# Shaping a minibinder against thioredoxin peroxidase

The target is a thioredoxin peroxidase from leotiomyceta fungi, a type of enzyme that reduces peroxides. Its site combines exposed strand edges with a neighboring helix, and the 64-residue binder meets it mainly through helix 1 and strand 4.

Target: MSEATLTACGIPITYNASTEWANKKVVIFSLPGAFTPTCSASHLPGYIAKLPALREKGVDVVATIAYNDPFVMSAWGKANGIHNEDILFLSDSDLAFSKLFGWTAGERTGRYALIIDNGKIVYAEKEPGREVTVSGAEAVLSKL

Starting binder: SKFDKEEVVKRAREFAKEQRYKLREEEKGGAVEIEIIDKNGRPILLVEIDKNGDLYLFSNLKIN

In silico complex, binder last:
Amino acid sequence: MSEATLTACGIPITYNASTEWANKKVVIFSLPGAFTPTCSASHLPGYIAKLPALREKGVDVVATIAYNDPFVMSAWGKANGIHNEDILFLSDSDLAFSKLFGWTAGERTGRYALIIDNGKIVYAEKEPGREVTVSGAEAVLSKL
Amino acid sequence: SKFDKEEVVKRAREFAKEQRYKLREEEKGGAVEIEIIDKNGRPILLVEIDKNGDLYLFSNLKIN
């Protein structure tokens, strides 16, 4: 799984999904890049605003993934006021995760969302265009 | 969109080849388990696609 946003400077850590997300409901949203217009103005803010509703539906982990390195992802989380694990900011810089789904945008991560229940992917939708629709917090909430 | 087992396996093989990572495939009862191991011997991806086409994430994923 993606690198956690709590990385020490210059040392990425590996997030072990098999142990960290066992018996948990996880929402992952991927976007083309930290600090970019739609991601910063719409996609991430939507999940921040809906975090209480996601928790009420039993979501234990909310994570975002982008192609950026772990340092940029960590900084982006802090810039948005997330200094804890309310939302994890994960790096998919070699696109291992996104390429598995075939959901890249050139050399960047694509815009998509997953719901993972005890390791099983139970929702997986990629945006057909540049807008936040099927990958947004509202769409995900409607499937919980 | 649902994931196709053959396409997922194909993408995993292509990624491992591009990165010069090791890839292990194991098929059991219609399910395929895929493990990608980086140049330092560390598992960075472990997934299973079962006979029904459901995909499971089971292991460490290093994303840089």

All structures and binding changes here are computed by a model, not measured. Mutations are always in the binder, and each mutant is compared with the parent, the best design so far.

## 1. Both termini and a loop

Q: What do S1L, Y21R, I63Q and N64H do?

A: Predicted affinity decreases sharply, and no reliable pose emerges. Only I63 was well packed, against target M1, S2, S91 and D92, but the blame cannot be assigned.

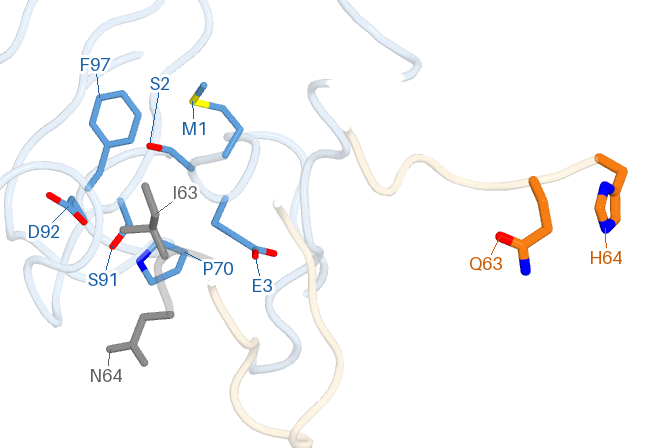
I63Q and N64H, overlaid on the parent's pose near target M1, S2 and S91, with old side chains gray, new ones orange and target residues blue. In every panel, a dashed line is a polar contact in that particular model; the text counts only contacts that most of the models share.

## 2. Strand 4 and the tail

Q: How do L55M, N60Q and N64Q fare?

A: Predicted binding is stronger, and this mutant becomes the parent. M55 keeps leucine's contacts with target F101 and I121, Q60 hydrogen-bonds to target N16 through backbone, and Q64 remains peripheral. These modest changes leave the gain unexplained.

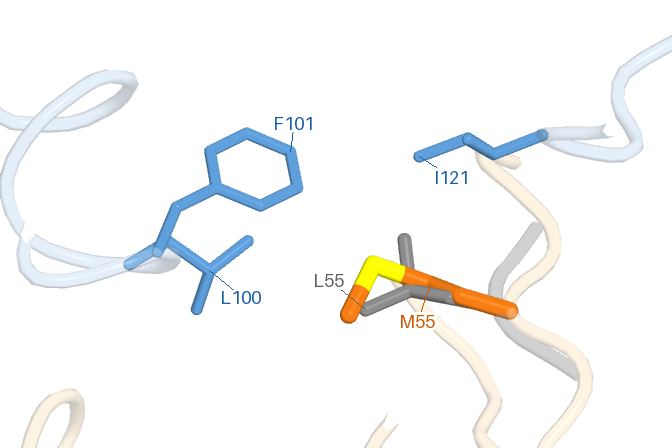
L55M beside target L100, F101 and I121.

## 3. Helix 1 and strand 4

Q: What follows from R11Y, M55A and L61R?

A: Predicted affinity decreases. Y11 still packs, but A55 no longer reaches target F101. In the parent, L61 pairs with the backbone of target Y15 and lies against target A17, W21 and F97. R61 loses all this, plausibly because charge suits that nonpolar spot poorly.

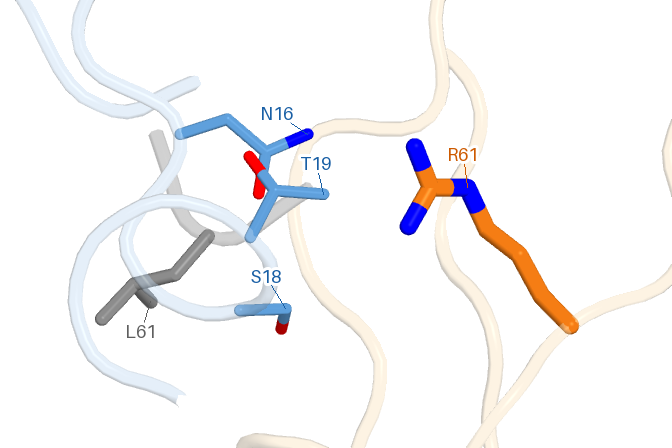
L61R near target N16, S18 and T19.

## 4. Across the chain

Q: What about K2H, R11L, L57Y and Q64S?

A: Predicted binding is far weaker, and the placement is uncertain. R11 lay against target K99, F101 and G102, and L57 against target F97, so these seem likelier causes than the loosely engaged ends.

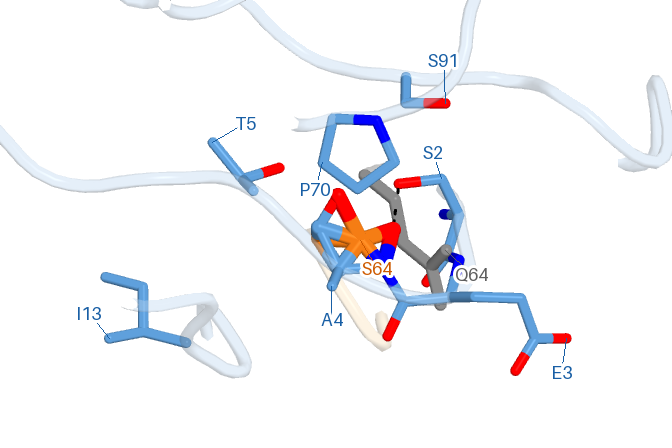
Q64S near target I13, P70 and S91.

## 5. Helix 1 and late strand 4

Q: Where do V8M, L61F, K62L and I63R lead?

A: They are predicted to boost binding, and all four carry forward. F61 nestles among target W21, I65, L90 and F97, a natural setting for an aromatic ring. L62 trades target T14 for P70 and pairs with target S91's backbone. R63, replacing a barely engaged isoleucine, pairs with target I13 and forms a salt bridge to target E85. M8 stays on target L100. No single mutation can claim the gain.

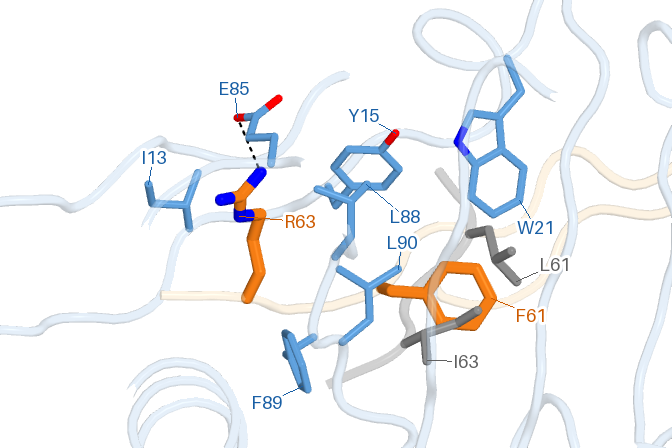
L61F and I63R among target I13, Y15, W21, E85 and L90.

## 6. A loop and mid-strand

Q: How does the parent take Y21N, M55N, S59M and Q60L?

A: Predicted affinity decreases steeply, with no dependable pose. Y21 had hydrogen-bonded to target D94, and S59 to target A17's backbone. Polar asparagine may also be a poor substitute for M55 against target L100, F101 and I121.

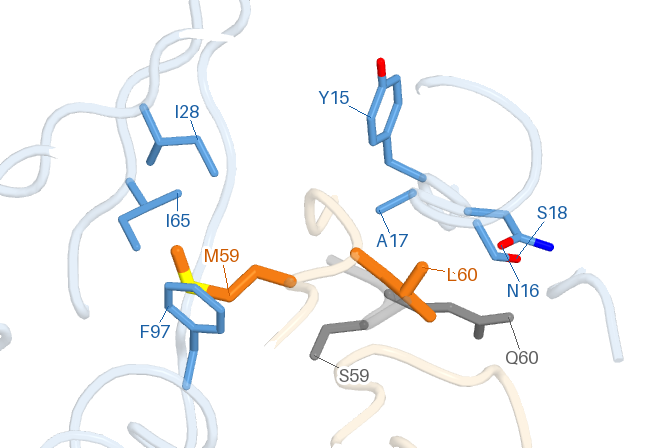
S59M and Q60L, overlaid on the parent's pose near target Y15, N16 and A17.

## 7. Along strand 4

Q: What comes of D54Y, L57Q, F61M and L62R?

A: Predicted binding is much weaker, although backbone pairing survives. Y54 cannot form the salt bridge to target K120, and M61 loses target W21. Q57 and R62 put polar groups against target F97 and P70, respectively, which probably costs as well.

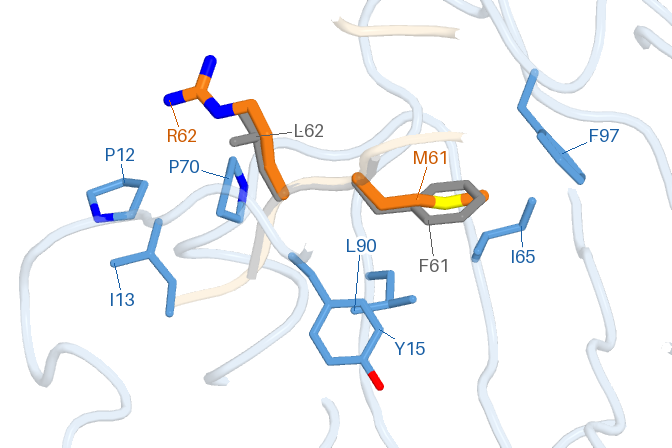
F61M and L62R near target I65, P70, L90 and F97.

## 8. Even positions of strand 4

Q: And Y56Q, F58M and L62V?

A: These are predicted to diminish binding. Q56 and M58 gain hydrogen bonds, but the shorter V62 loses both target P70 and the pairing with target S91, which may outweigh them.

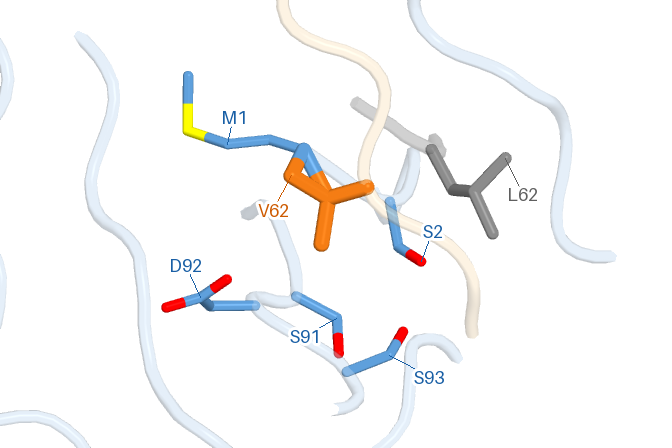
L62V near target S91, D92 and S93.

## 9. Changing charges

Q: What happens with R42L, D54E, Q60E and L62E?

A: Predicted affinity decreases. E60 hydrogen-bonds to target N16, but E62 leaves target P70 and S91, and L42 makes no lasting contact. E54 loses the salt bridge to target K120 despite keeping its charge, so length seems to matter.

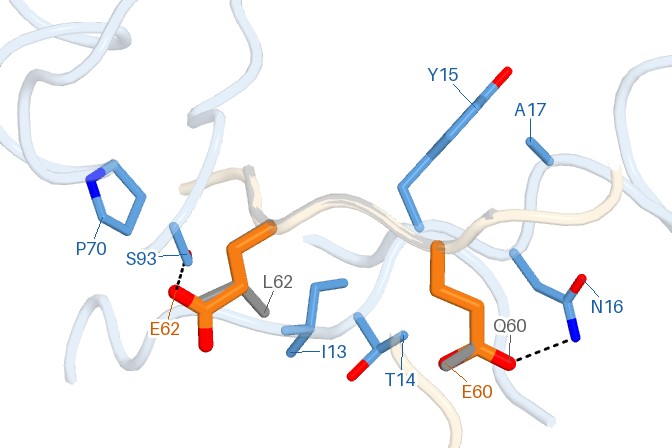
Q60E and L62E near target I13, N16 and P70.

## 10. The N-terminus and a loop

Q: What is the effect of S1Y, F3L and P43W?

A: A large decrease in predicted affinity. Y1 and L3 reach target W103, and W43 reaches target S18, yet binder R11 loses its hydrogen bonds to the backbone of target L100 and F101. Added contacts need not mean a better fit.

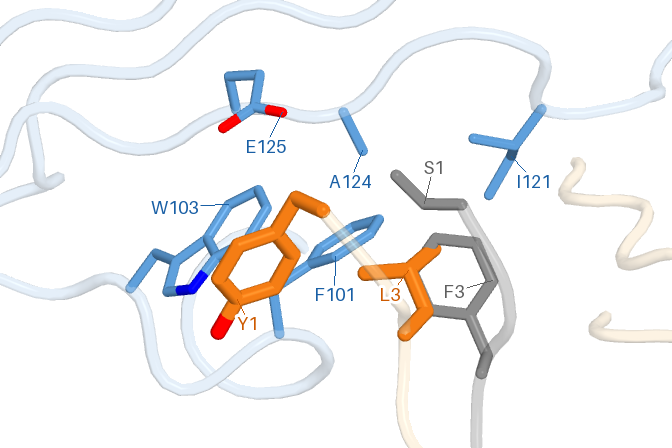
S1Y and F3L beside target F101, W103 and A124.

## 11. Within helix 1

Q: What do R11Q and E18K bring?

A: Weaker predicted binding. Q11 touches only target L100, losing arginine's hydrogen bonds. K18 replaces a salt bridge to target K99 with a like charge, presumably repelling it.

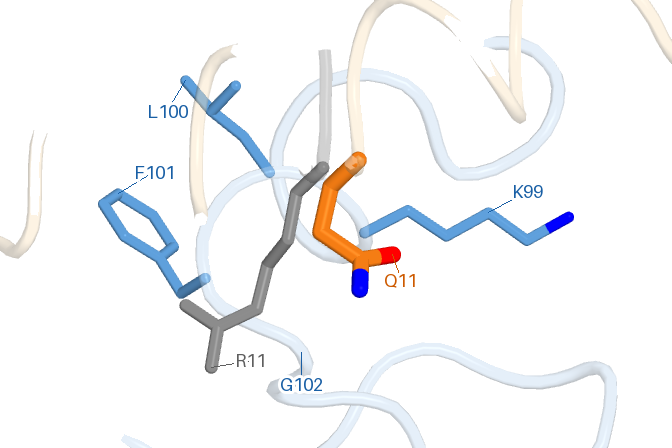
R11Q beside target K99, L100, F101 and G102.

## 12. A loop and two strands

Q: How do Y21T, L45W and R63W compare?

A: Predicted affinity decreases. T21 loses the hydrogen bond to target D94, and W45 shifts off target F97. W63 still packs, but gives up the pairing with target I13 and the salt bridge to target E85.

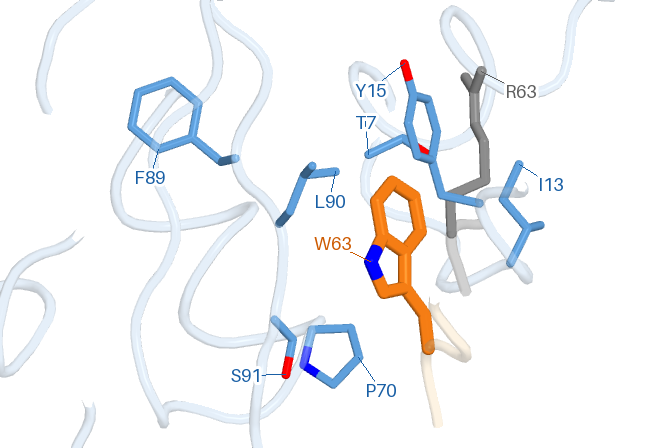
R63W among target I13, Y15, P70 and L90.

## 13. Four scattered positions

Q: What results from F3H, E18S, S59N and L62G?

A: They are predicted to diminish binding greatly. H3 loses target I121 and A124, and S18 loses target K99. N59 and G62 retain backbone pairing, but glycine has no side chain to cover target P70.

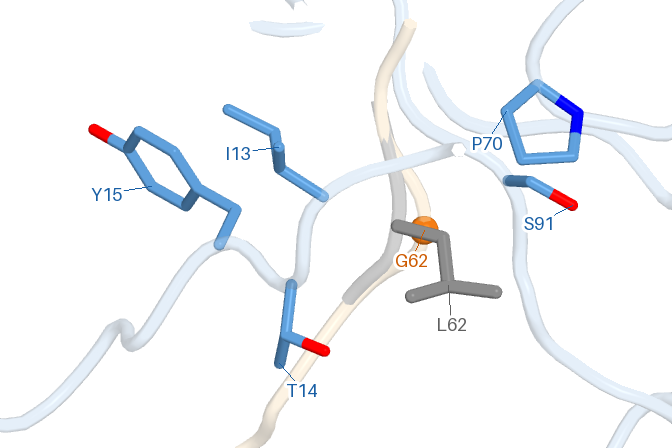
L62G near target Y15, P70 and S91.

## 14. Two loops and helix 1

Q: What about F3M, E18K and P43S?

A: Predicted binding is weaker. M3 slips from target I121 and A124 toward W103, and K18 again forfeits the salt bridge to target K99. Position 43 stays out of contact.

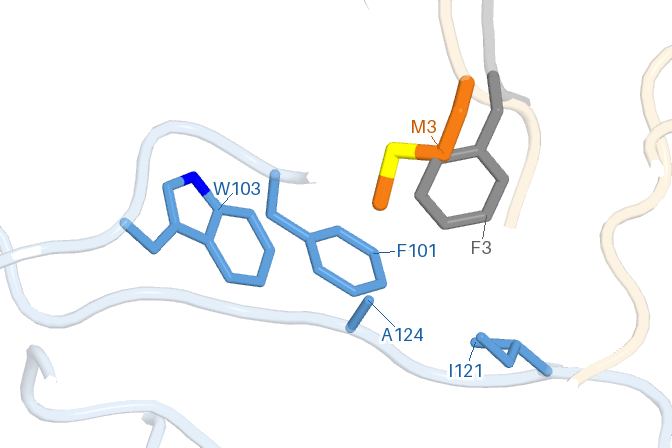
F3M near target F101, W103, I121 and A124.

## 15. Helix and strand together

Q: Where do F15Q, M55P and F61H take us?

A: Predicted affinity decreases, and the pose shifts. Q15 gains a hydrogen bond to target A96, but P55 loses target L100 and F101. The more polar H61 disengages, suggesting that a ring alone is not enough there.

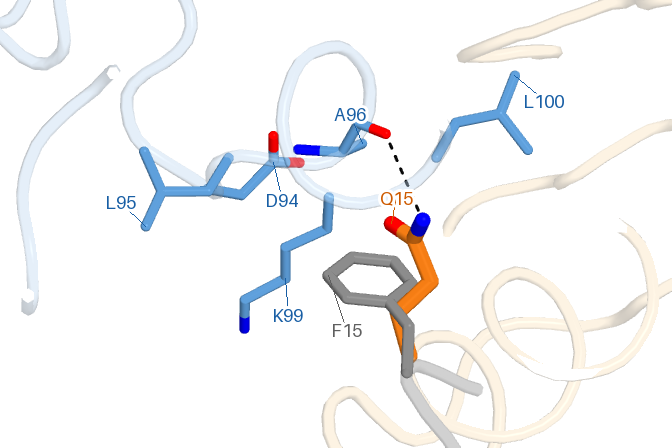
F15Q beside target D94, A96 and K99.

## 16. The last two residues

Q: What do R63Q and Q64I change?

A: Predicted affinity is essentially unchanged, and the parent stays. Q63 loses the salt bridge to target E85 but keeps its pairing and packing, while I64 adds target P12 and P70. Either the bridge matters little or the new packing compensates.

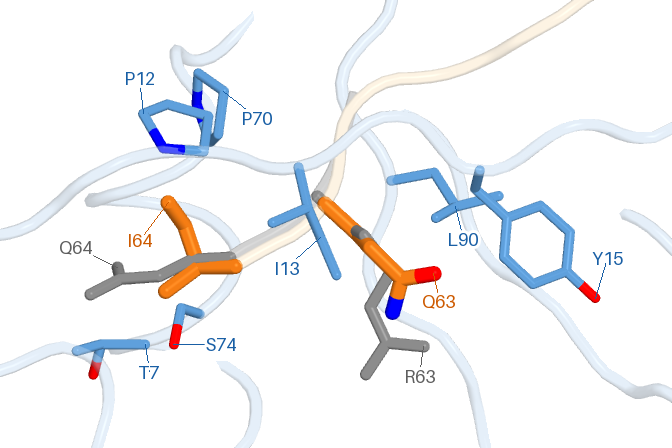
R63Q and Q64I near target P12, I13, Y15 and P70.

## 17. Two phenylalanines

Q: How do F3Y and F58L fare?

A: Predicted binding is weaker. Y3 keeps only target F101, perhaps because its hydroxyl fits poorly, and L58 merely grazes target S18. Binder F61 also loses target W21 and its pairing with target Y15.

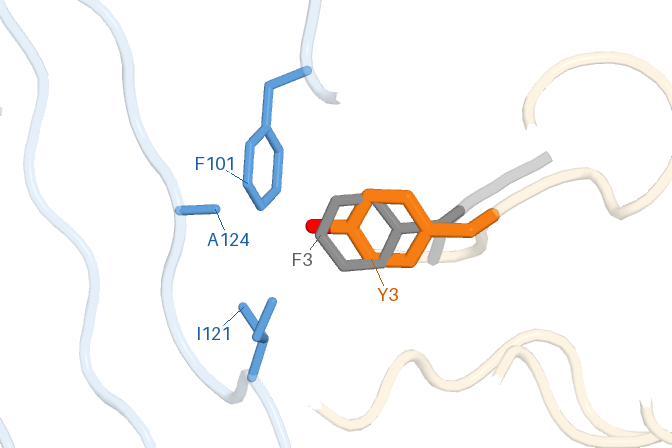
F3Y beside target F101, I121 and A124.

## 18. Helix 1 and strand 3

Q: What follows from F15V and V47F?

A: Predicted affinity increases, and both mutations are kept. V15 retains target A96 and K99 but releases D94, whose backbone now hydrogen-bonds to binder Q19. F47, like valine, rests on target L100. The paired size changes may let the binder settle closer, though neither is tested alone.

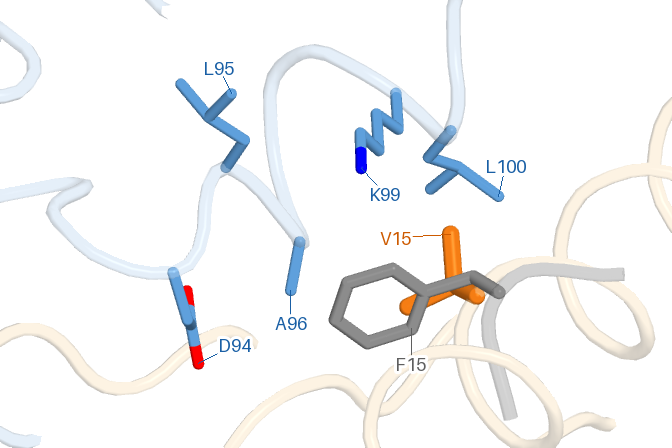
F15V beside target D94, A96 and K99.

## What this target wants

The best design is mutant 18, which also carries the mutations of mutants 2 and 5. Its predicted binding is far stronger than the starting binder's, with a confidently modelled interface.

Final binder: SKFDKEEMVKRAREVAKEQRYKLREEEKGGAVEIEIIDKNGRPILLFEIDKNGDMYLFSQFLRQ

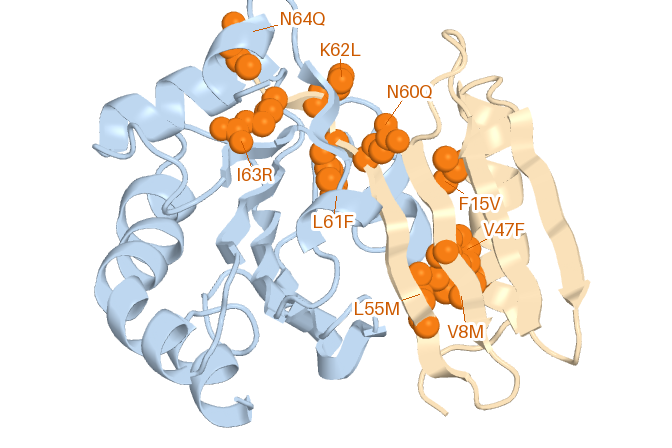
The final complex, with the target pale blue, the binder pale orange and side chains that differ from the start as orange spheres.

The predictions favor an extended strand 4 whose positions 55, 57, 59, 61, 62 and 63 pair with target I121, G119, A17, Y15, S91 and I13, respectively. Its side chains should supply nonpolar bulk: methionine at 55, leucine at 57 and 62, and phenylalanine at 61. Binder F3, M8, V15, L45 and F47 extend that packing across target A96, F97, L100, F101 and I121.

Around this core, the predictions favor long-reaching R11, acidic E18 and D54 opposite target K99 and K120, and Y21 hydrogen-bonded to target D94. Position 63 accepts arginine, or glutamine alongside I64.

Since mutations always come in groups, individual preferences are inferences. With that caution, the predictions argue against polar or small residues at 55 and 61, charged or short ones at 62, lysine at 18, and replacing F3 or R11.